The target was the small ribosomal subunit protein uS15c from flowering plants (Mesangiospermae), a component of the chloroplast ribosome. Its binding site was a mostly helical surface where aromatic and aliphatic side chains lay among polar and charged ones.

Target sequence: MVKNSFISIISQEQEEKEENKGSVEFQVFSFTNKIRRLTSHLGLHKKDFSSQRGLRIILGKRQRLLAYLSKKNRVRYKKLIGQLDIREPKTR

The starting design was an 87-residue minibinder: SRQKVVRKLQSIIDVVEEIEASDEGRAARMERVFTKMERLMLYLFVEEGMEEISRSVNRLLAAIDSGEEEDAEKIREALEEIIRMAQ

Here is the predicted structure of the unmutated complex.
Amino acid sequence: MVKNSFISIISQEQEEKEENKGSVEFQVFSFTNKIRRLTSHLGLHKKDFSSQRGLRIILGKRQRLLAYLSKKNRVRYKKLIGQLDIREPKTR
Amino acid sequence: SRQKVVRKLQSIIDVVEEIEASDEGRAARMERVFTKMERLMLYLFVEEGMEEISRSVNRLLAAIDSGEEEDAEKIREALEEIIRMAQ
């Protein structure tokens, strides 16, 4: 299991907040990594219902951040989903 | 800058080479590789014109994290390819 080093980095970036650049991106990146790990874990441990619930929660959190970024700055949103290979949902 | 990205990638390669040279402390060294790659992603999020590089770094990080790529030599070769992209 990878240590929680990315969260520490995110906290440091939030303290620098003068530019406030990349804070949402860091959180989306962190959630994306967690989603990948939980999905892989559940492939091996299909009846781990606690982890299934955790995955649903993290998916919701990432979607809310992506929706926020999409409204606030479309250019940053498009860049981020391309950098992380996140599929853009069709909501129309 | 691209030159800073290359230096950061070389720093990661240095740790991978330590793994190639010795199995002692392999898990801690791989953790250090993960940490350095995550910090590189932080840097790439704020830099302009780094989309292709950041996508490549993210894909390698994901492959390492999933266990799809565990061979230190192959990880080093992938990092060298990304350096060529950055130059």
């Amino acid at each position: 299991m990878v240590k929680n080093s990315f969260i520490s980095i995110i906290s440091q970036e939030q303290e620098e907040k003068e530019e406030n650049k990349g804070s949402v991106e860091f959180q989306v990146f962190s959630f994306t990594n967690k989603i990948r790990r939980l999905t892989s874990h559940l492939g091996l441990h299909k009846k781990d219902f606690s982890s299934q619930r955790g995955l649903r929660i993290i998916l919701g959190k990432r979607q809310r951040l992506l929706a926020y970024l999409s409204k606030k700055n479309r250019v940053r949103y498009k860049k981020l989903i391309g950098q992380l290979d996140i599929r853009e949902p069709k909501t129309r | 800058s691209r030159q800073k990205v290359v230096r950061k990638l070389q720093s990661i390669i240095d740790v991978v080479e330590e793994i190639e040279a010795s199995d002692e402390g392999r898990a801690a060294r791989m953790e250090r590789v993960f940490t350095k790659m995550e910090r590189l992603m932080l840097y790439l999020f704020v830099e302009e014109g780094m989309e292709e590089i950041s996508r490549s770094v993210n894909r390698l990080l994901a492959a390492i994290d999933s266990g799809e790529e565990e061979d230190a030599e192959k990880i080093r070769e992938a990092l060298e390819e990304i350096i060529r992209m950055a130059q």

On the target, Phe26, Phe29, Leu80 and Leu84 formed a hydrophobic patch, bordered by Lys21, Glu25, Arg36, Arg37, Lys79, Gln83 and Asp85. The binder met it with its second and third helices. Every structure and binding effect described here was computed, not measured. Each mutant was made from and compared with the current lead, initially the starting design.

The first mutant carried R39Y in helix 2, and predicted binding went down. Binder Arg39 had no steady contact with the target, and the mutant could not be placed reliably, so the contacts did not explain the loss.

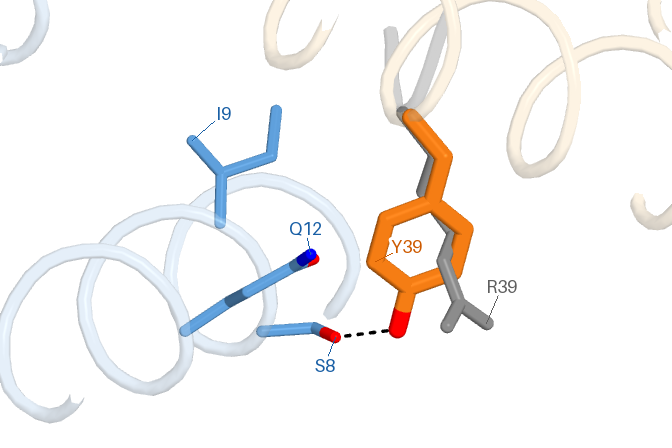
R39Y is shown near target Ser8, Ile9 and Gln12, with the old side chain in gray, the new one in orange and target residues in blue. Only one of the repeated predictions is pictured each time, with dashes for its possible hydrogen bonds; the text goes by what most predictions agree on, which may be fewer bonds.

The model suggested that F45Y, also in helix 2, left affinity lower than before. Binder Phe45 had nestled among target Glu25, Phe26, Phe29, Leu80, Gln83 and Leu84. The tyrosine's position was uncertain, but its added hydroxyl may have been hard to accommodate in such close, largely nonpolar surroundings.

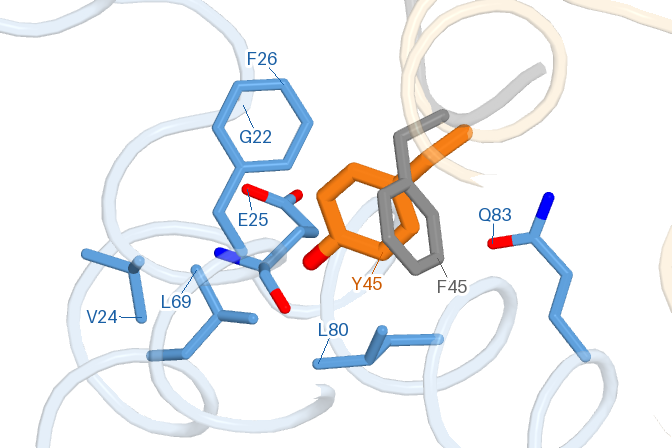
F45Y is overlaid on the earlier pose, with target residues including Glu25, Phe26, Leu80 and Gln83.

With E38F and L44V in helix 2, the binder was predicted to underperform the current lead. Binder Glu38 had formed a salt bridge with target Arg37, while Leu44 only grazed target Gln83. Losing the charge pair was a possible cause, but no dependable complex emerged and neither substitution was tested alone.

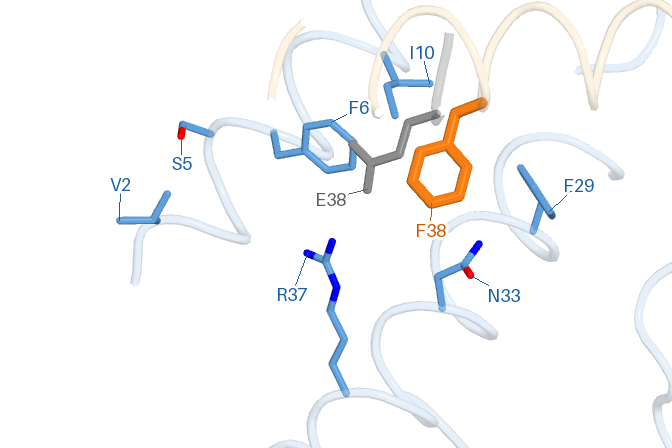
E38F is shown with target residues including Phe29, Asn33 and Arg37.

When L61N was made in helix 3, computed binding fell. Binder Leu61 had rested against target Phe29. The mutant's arrangement was unresolved, though a polar amide would probably be a poorer partner than leucine for that aromatic ring.

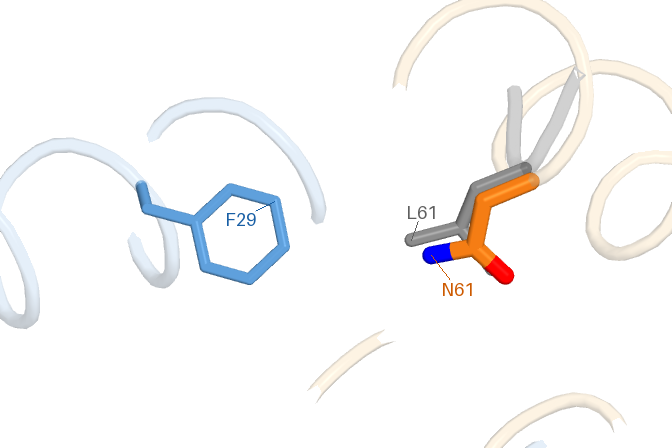
L61N is overlaid on the earlier pose beside target Phe29.

The helix 3 pair R55I and N58Y lowered the modelled affinity. Binder Arg55 had hydrogen-bonded to the backbone of target Gly82 and touched Asp85, while binder Asn58 lay against target Leu84. An isoleucine side chain cannot make that bond, and tyrosine needs more room than asparagine. Either could have mattered, but there was no reliable structure to consult.

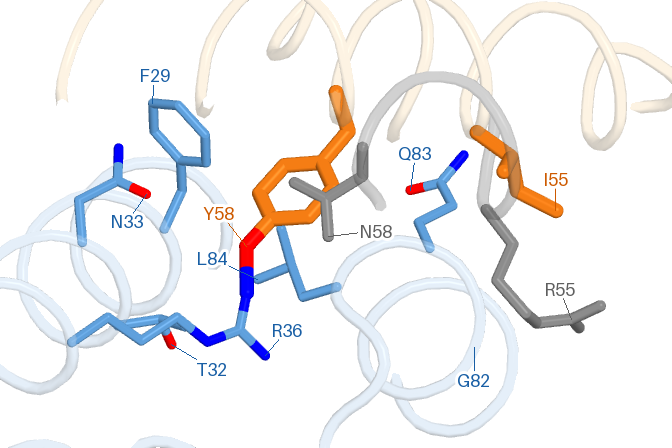
R55I and N58Y are shown with target residues including Arg36, Gly82, Gln83 and Leu84.

With V46S at the end of helix 2, the binder was predicted to outbind the current lead by a wide margin. Binder Val46 had touched target Lys21, whereas Ser46 made no lasting contact. Elsewhere, binder Asn58 gained a hydrogen bond to target Arg36. A small polar residue may have suited this charged edge better and let the helices settle, so giving up a contact need not be a cost. This mutant became the current lead.

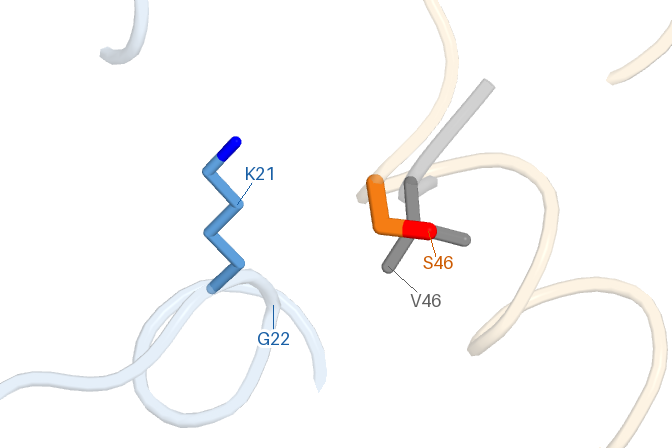
V46S is shown beside target Lys21 and Gly22.

Making S54K and N58R in helix 3 sent predicted binding sharply down. Binder Ser54 had hydrogen-bonded to target Gln83, and binder Asn58 had bonded to target Arg36 while touching Leu84. The new side chains could not be located with confidence, but two long cations may have been crowded or repelled near target Lys79 and Arg36.

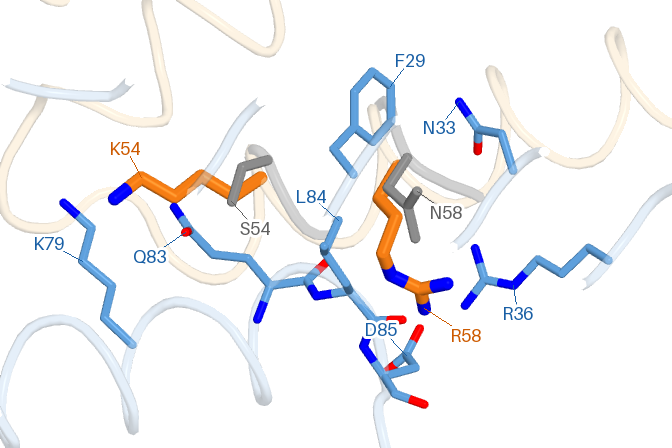
S54K and N58R are overlaid on the earlier pose, with target residues including Arg36, Lys79, Gln83 and Leu84.

The model suggested that E31K with E38I, both in helix 2, left affinity far lower. Binder Glu31 had no stable target partner, and Glu38 in this lead leaned on target Phe29. The mutant's pose was unclear. Removing two acids and adding a lysine made the binder more positive, which plausibly suited the arginine-bearing site poorly.

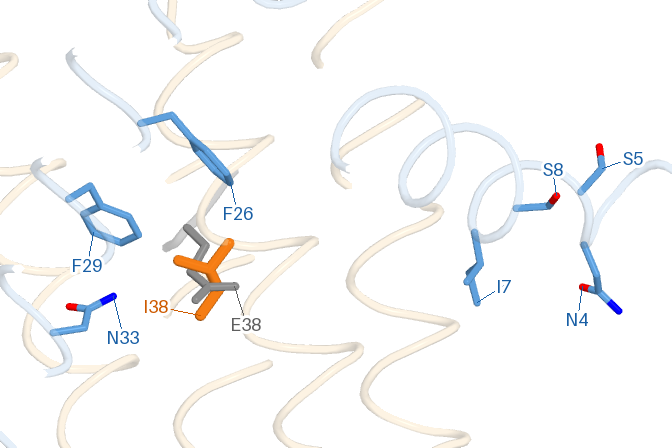
E38I is shown with target residues including Phe26, Phe29 and Asn33.

With M30I and F34E in helix 2, the binder was expected to fall far short of the current lead. Neither Met30 nor Phe34 had consistently touched the target, and the mutant gave no trustworthy complex, so the contacts offered no explanation. The binder's own packing may have suffered.

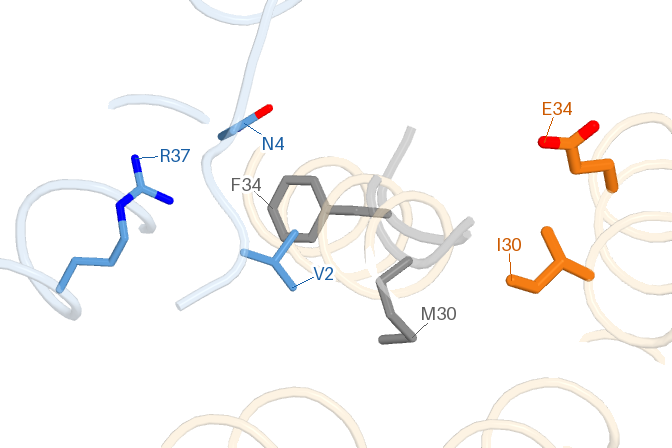
M30I and F34E are overlaid on the earlier pose near target Val2, Asn4 and Arg37.

When E51S and S54I were made in helix 3, predicted binding went up. Binder Glu51 had lain against target Lys79, and binder Ser54 had hydrogen-bonded to target Gln83. Now Ser51 supplied the bond to Gln83 while Ile54 packed against it, a division of labor that may have suited glutamine's polar tip and nonpolar stem. The pose also shifted: binder Phe45 reached target Gly22 but lost Gln83, Leu84 and a backbone hydrogen bond to Lys79. Neither substitution could be credited alone, and both joined the current lead.

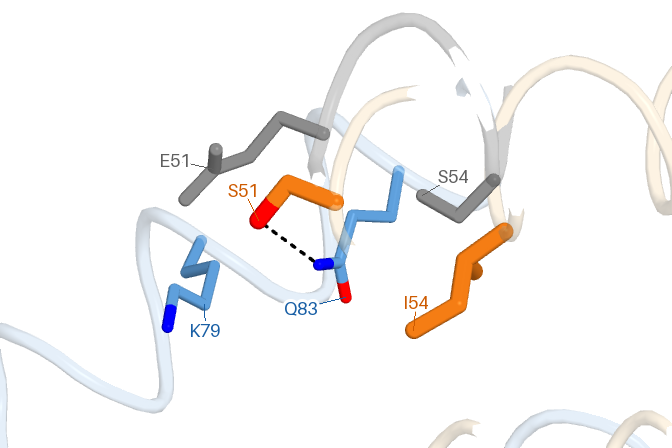
E51S and S54I are shown with target Lys79 and Gln83.

The helix 2 substitution M41L left the modelled affinity much lower. Binder Met41 had pressed against target Phe29, and the leucine mutant found no convincing pose. Both residues are hydrophobic, so shape was the likelier issue: branched leucine may not have fitted where flexible methionine did.

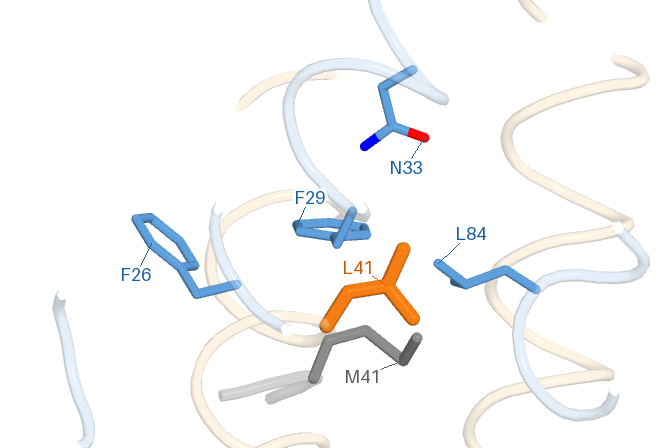
M41L is shown with target Phe26, Phe29, Asn33 and Leu84.

With S66L in helix 3, the binder was predicted to outbind the current lead. Binder Ser66 had made no steady contact, but Leu66 lay against target Arg36, probably using the nonpolar stretch of its side chain. Arg36 also regained a salt bridge with binder Asp65, seen in the starting design, and lost its hydrogen bond to binder Asn58. The substitution was carried forward.

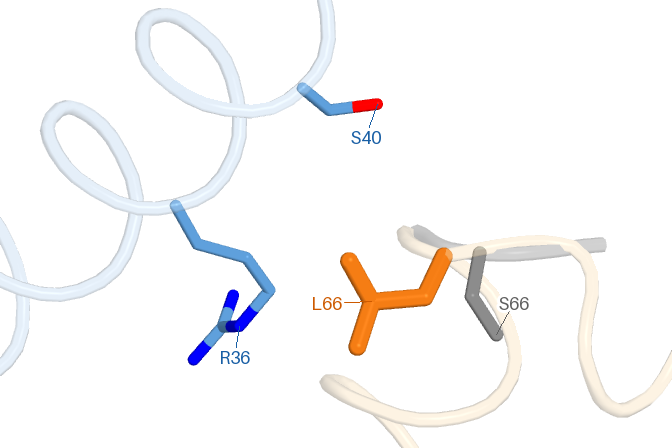
S66L is shown with target Arg36 and Ser40.

Introducing N58M in helix 3 cut computed binding steeply. Binder Met58 touched target Leu84 as asparagine had, but binder Glu38 lost its contact with target Phe29, and binder Arg59 lost its salt bridge to target Asp85. The longer side chain may have disturbed the wider fit, consistent with the paired mutants that put tyrosine or arginine here.

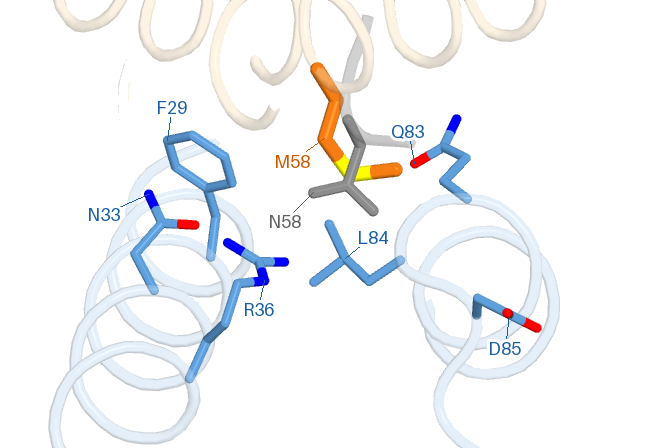
N58M is shown with target residues including Phe29, Arg36, Leu84 and Asp85.

The model suggested that E38L in helix 2 with D65L in helix 3 left affinity about where it was. Binder Leu38 kept the contact with target Phe29 and added Ile10. Binder Leu65 touched target Asn33 and Arg37, giving up aspartate's salt bridges to Arg36 and Arg37. As the pose shifted, binder Asn58 recovered its bond to target Arg36, and binder Phe45 left target Gly22. New packing may have offset the lost charge pairs, and the current lead was retained.

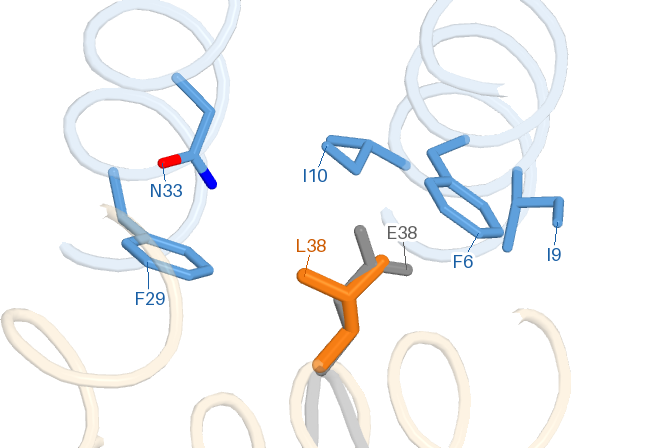
E38L is shown with the old binder overlaid on the new pose, near target residues including Ile10, Phe29 and Asn33.

With L42G in helix 2, the binder was predicted to trail the current lead badly. Binder Leu42 had covered target Phe26. No firm placement emerged for the mutant, but glycine offers no side chain for packing and tends to destabilize helices, and either effect could have contributed.

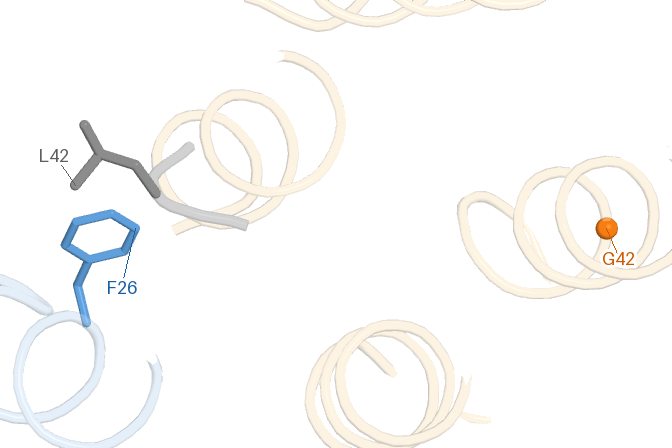
L42G is overlaid on the earlier pose beside target Phe26.

When F45R was made in helix 2, predicted binding dropped sharply. Binder Phe45 had been sitting among target Gly22, Glu25, Phe26, Phe29 and Leu80. Although the arginine could not be reliably placed, this result and the tyrosine mutant both suggested a pocket that preferred a wholly nonpolar ring.

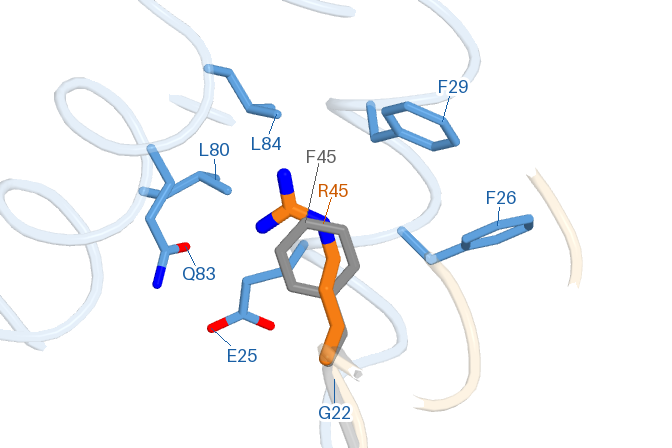
F45R is overlaid on the earlier pose, with target residues including Glu25, Phe26, Phe29 and Leu80.

The best design overall carried V46S, E51S, S54I and S66L. It had a confidently modelled interface and was predicted to bind far better than the starting design.

Its sequence: SRQKVVRKLQSIIDVVEEIEASDEGRAARMERVFTKMERLMLYLFSEEGMSEIIRSVNRLLAAIDLGEEEDAEKIREALEEIIRMAQ

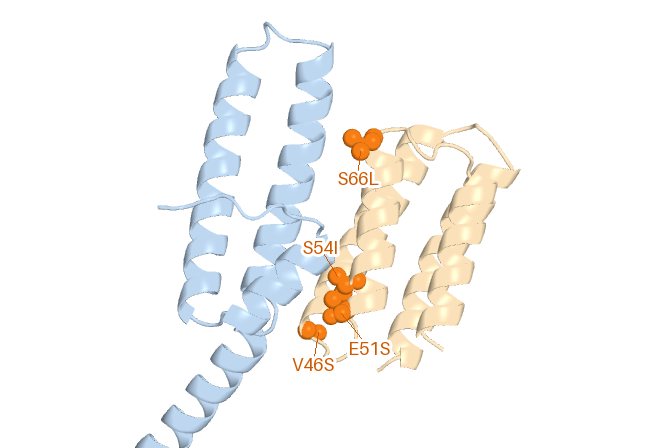
The whole final complex is shown with the target in pale blue, the binder in pale orange and the side chains that differ from the start as orange spheres.

The predictions favored a hydrophobic center on binder helix 2: flexible Met41 against target Phe29, Leu42 against target Phe26, and the plain aromatic ring of Phe45 against both and Leu80. On helix 3, they favored keeping nonpolar Leu61 and compact Asn58, the latter beside target Leu84. Around that center, they preferred a small polar serine at binder position 46, Ser51 and Ile54 together on target Gln83, and a leucine at position 66 along target Arg36. Complementary charges completed the interface, with binder Arg59 on target Asp85 and binder Asp65 on target Arg36 and Arg37, although leucines at both 38 and 65 did about as well.

The same predictions argued against adding polarity to the hydrophobic center, reshaping or removing its side chains, and enlarging position 58. Paired substitutions that added positive charge also fared poorly, as did the changes tried at helix 2 positions with no steady target contact.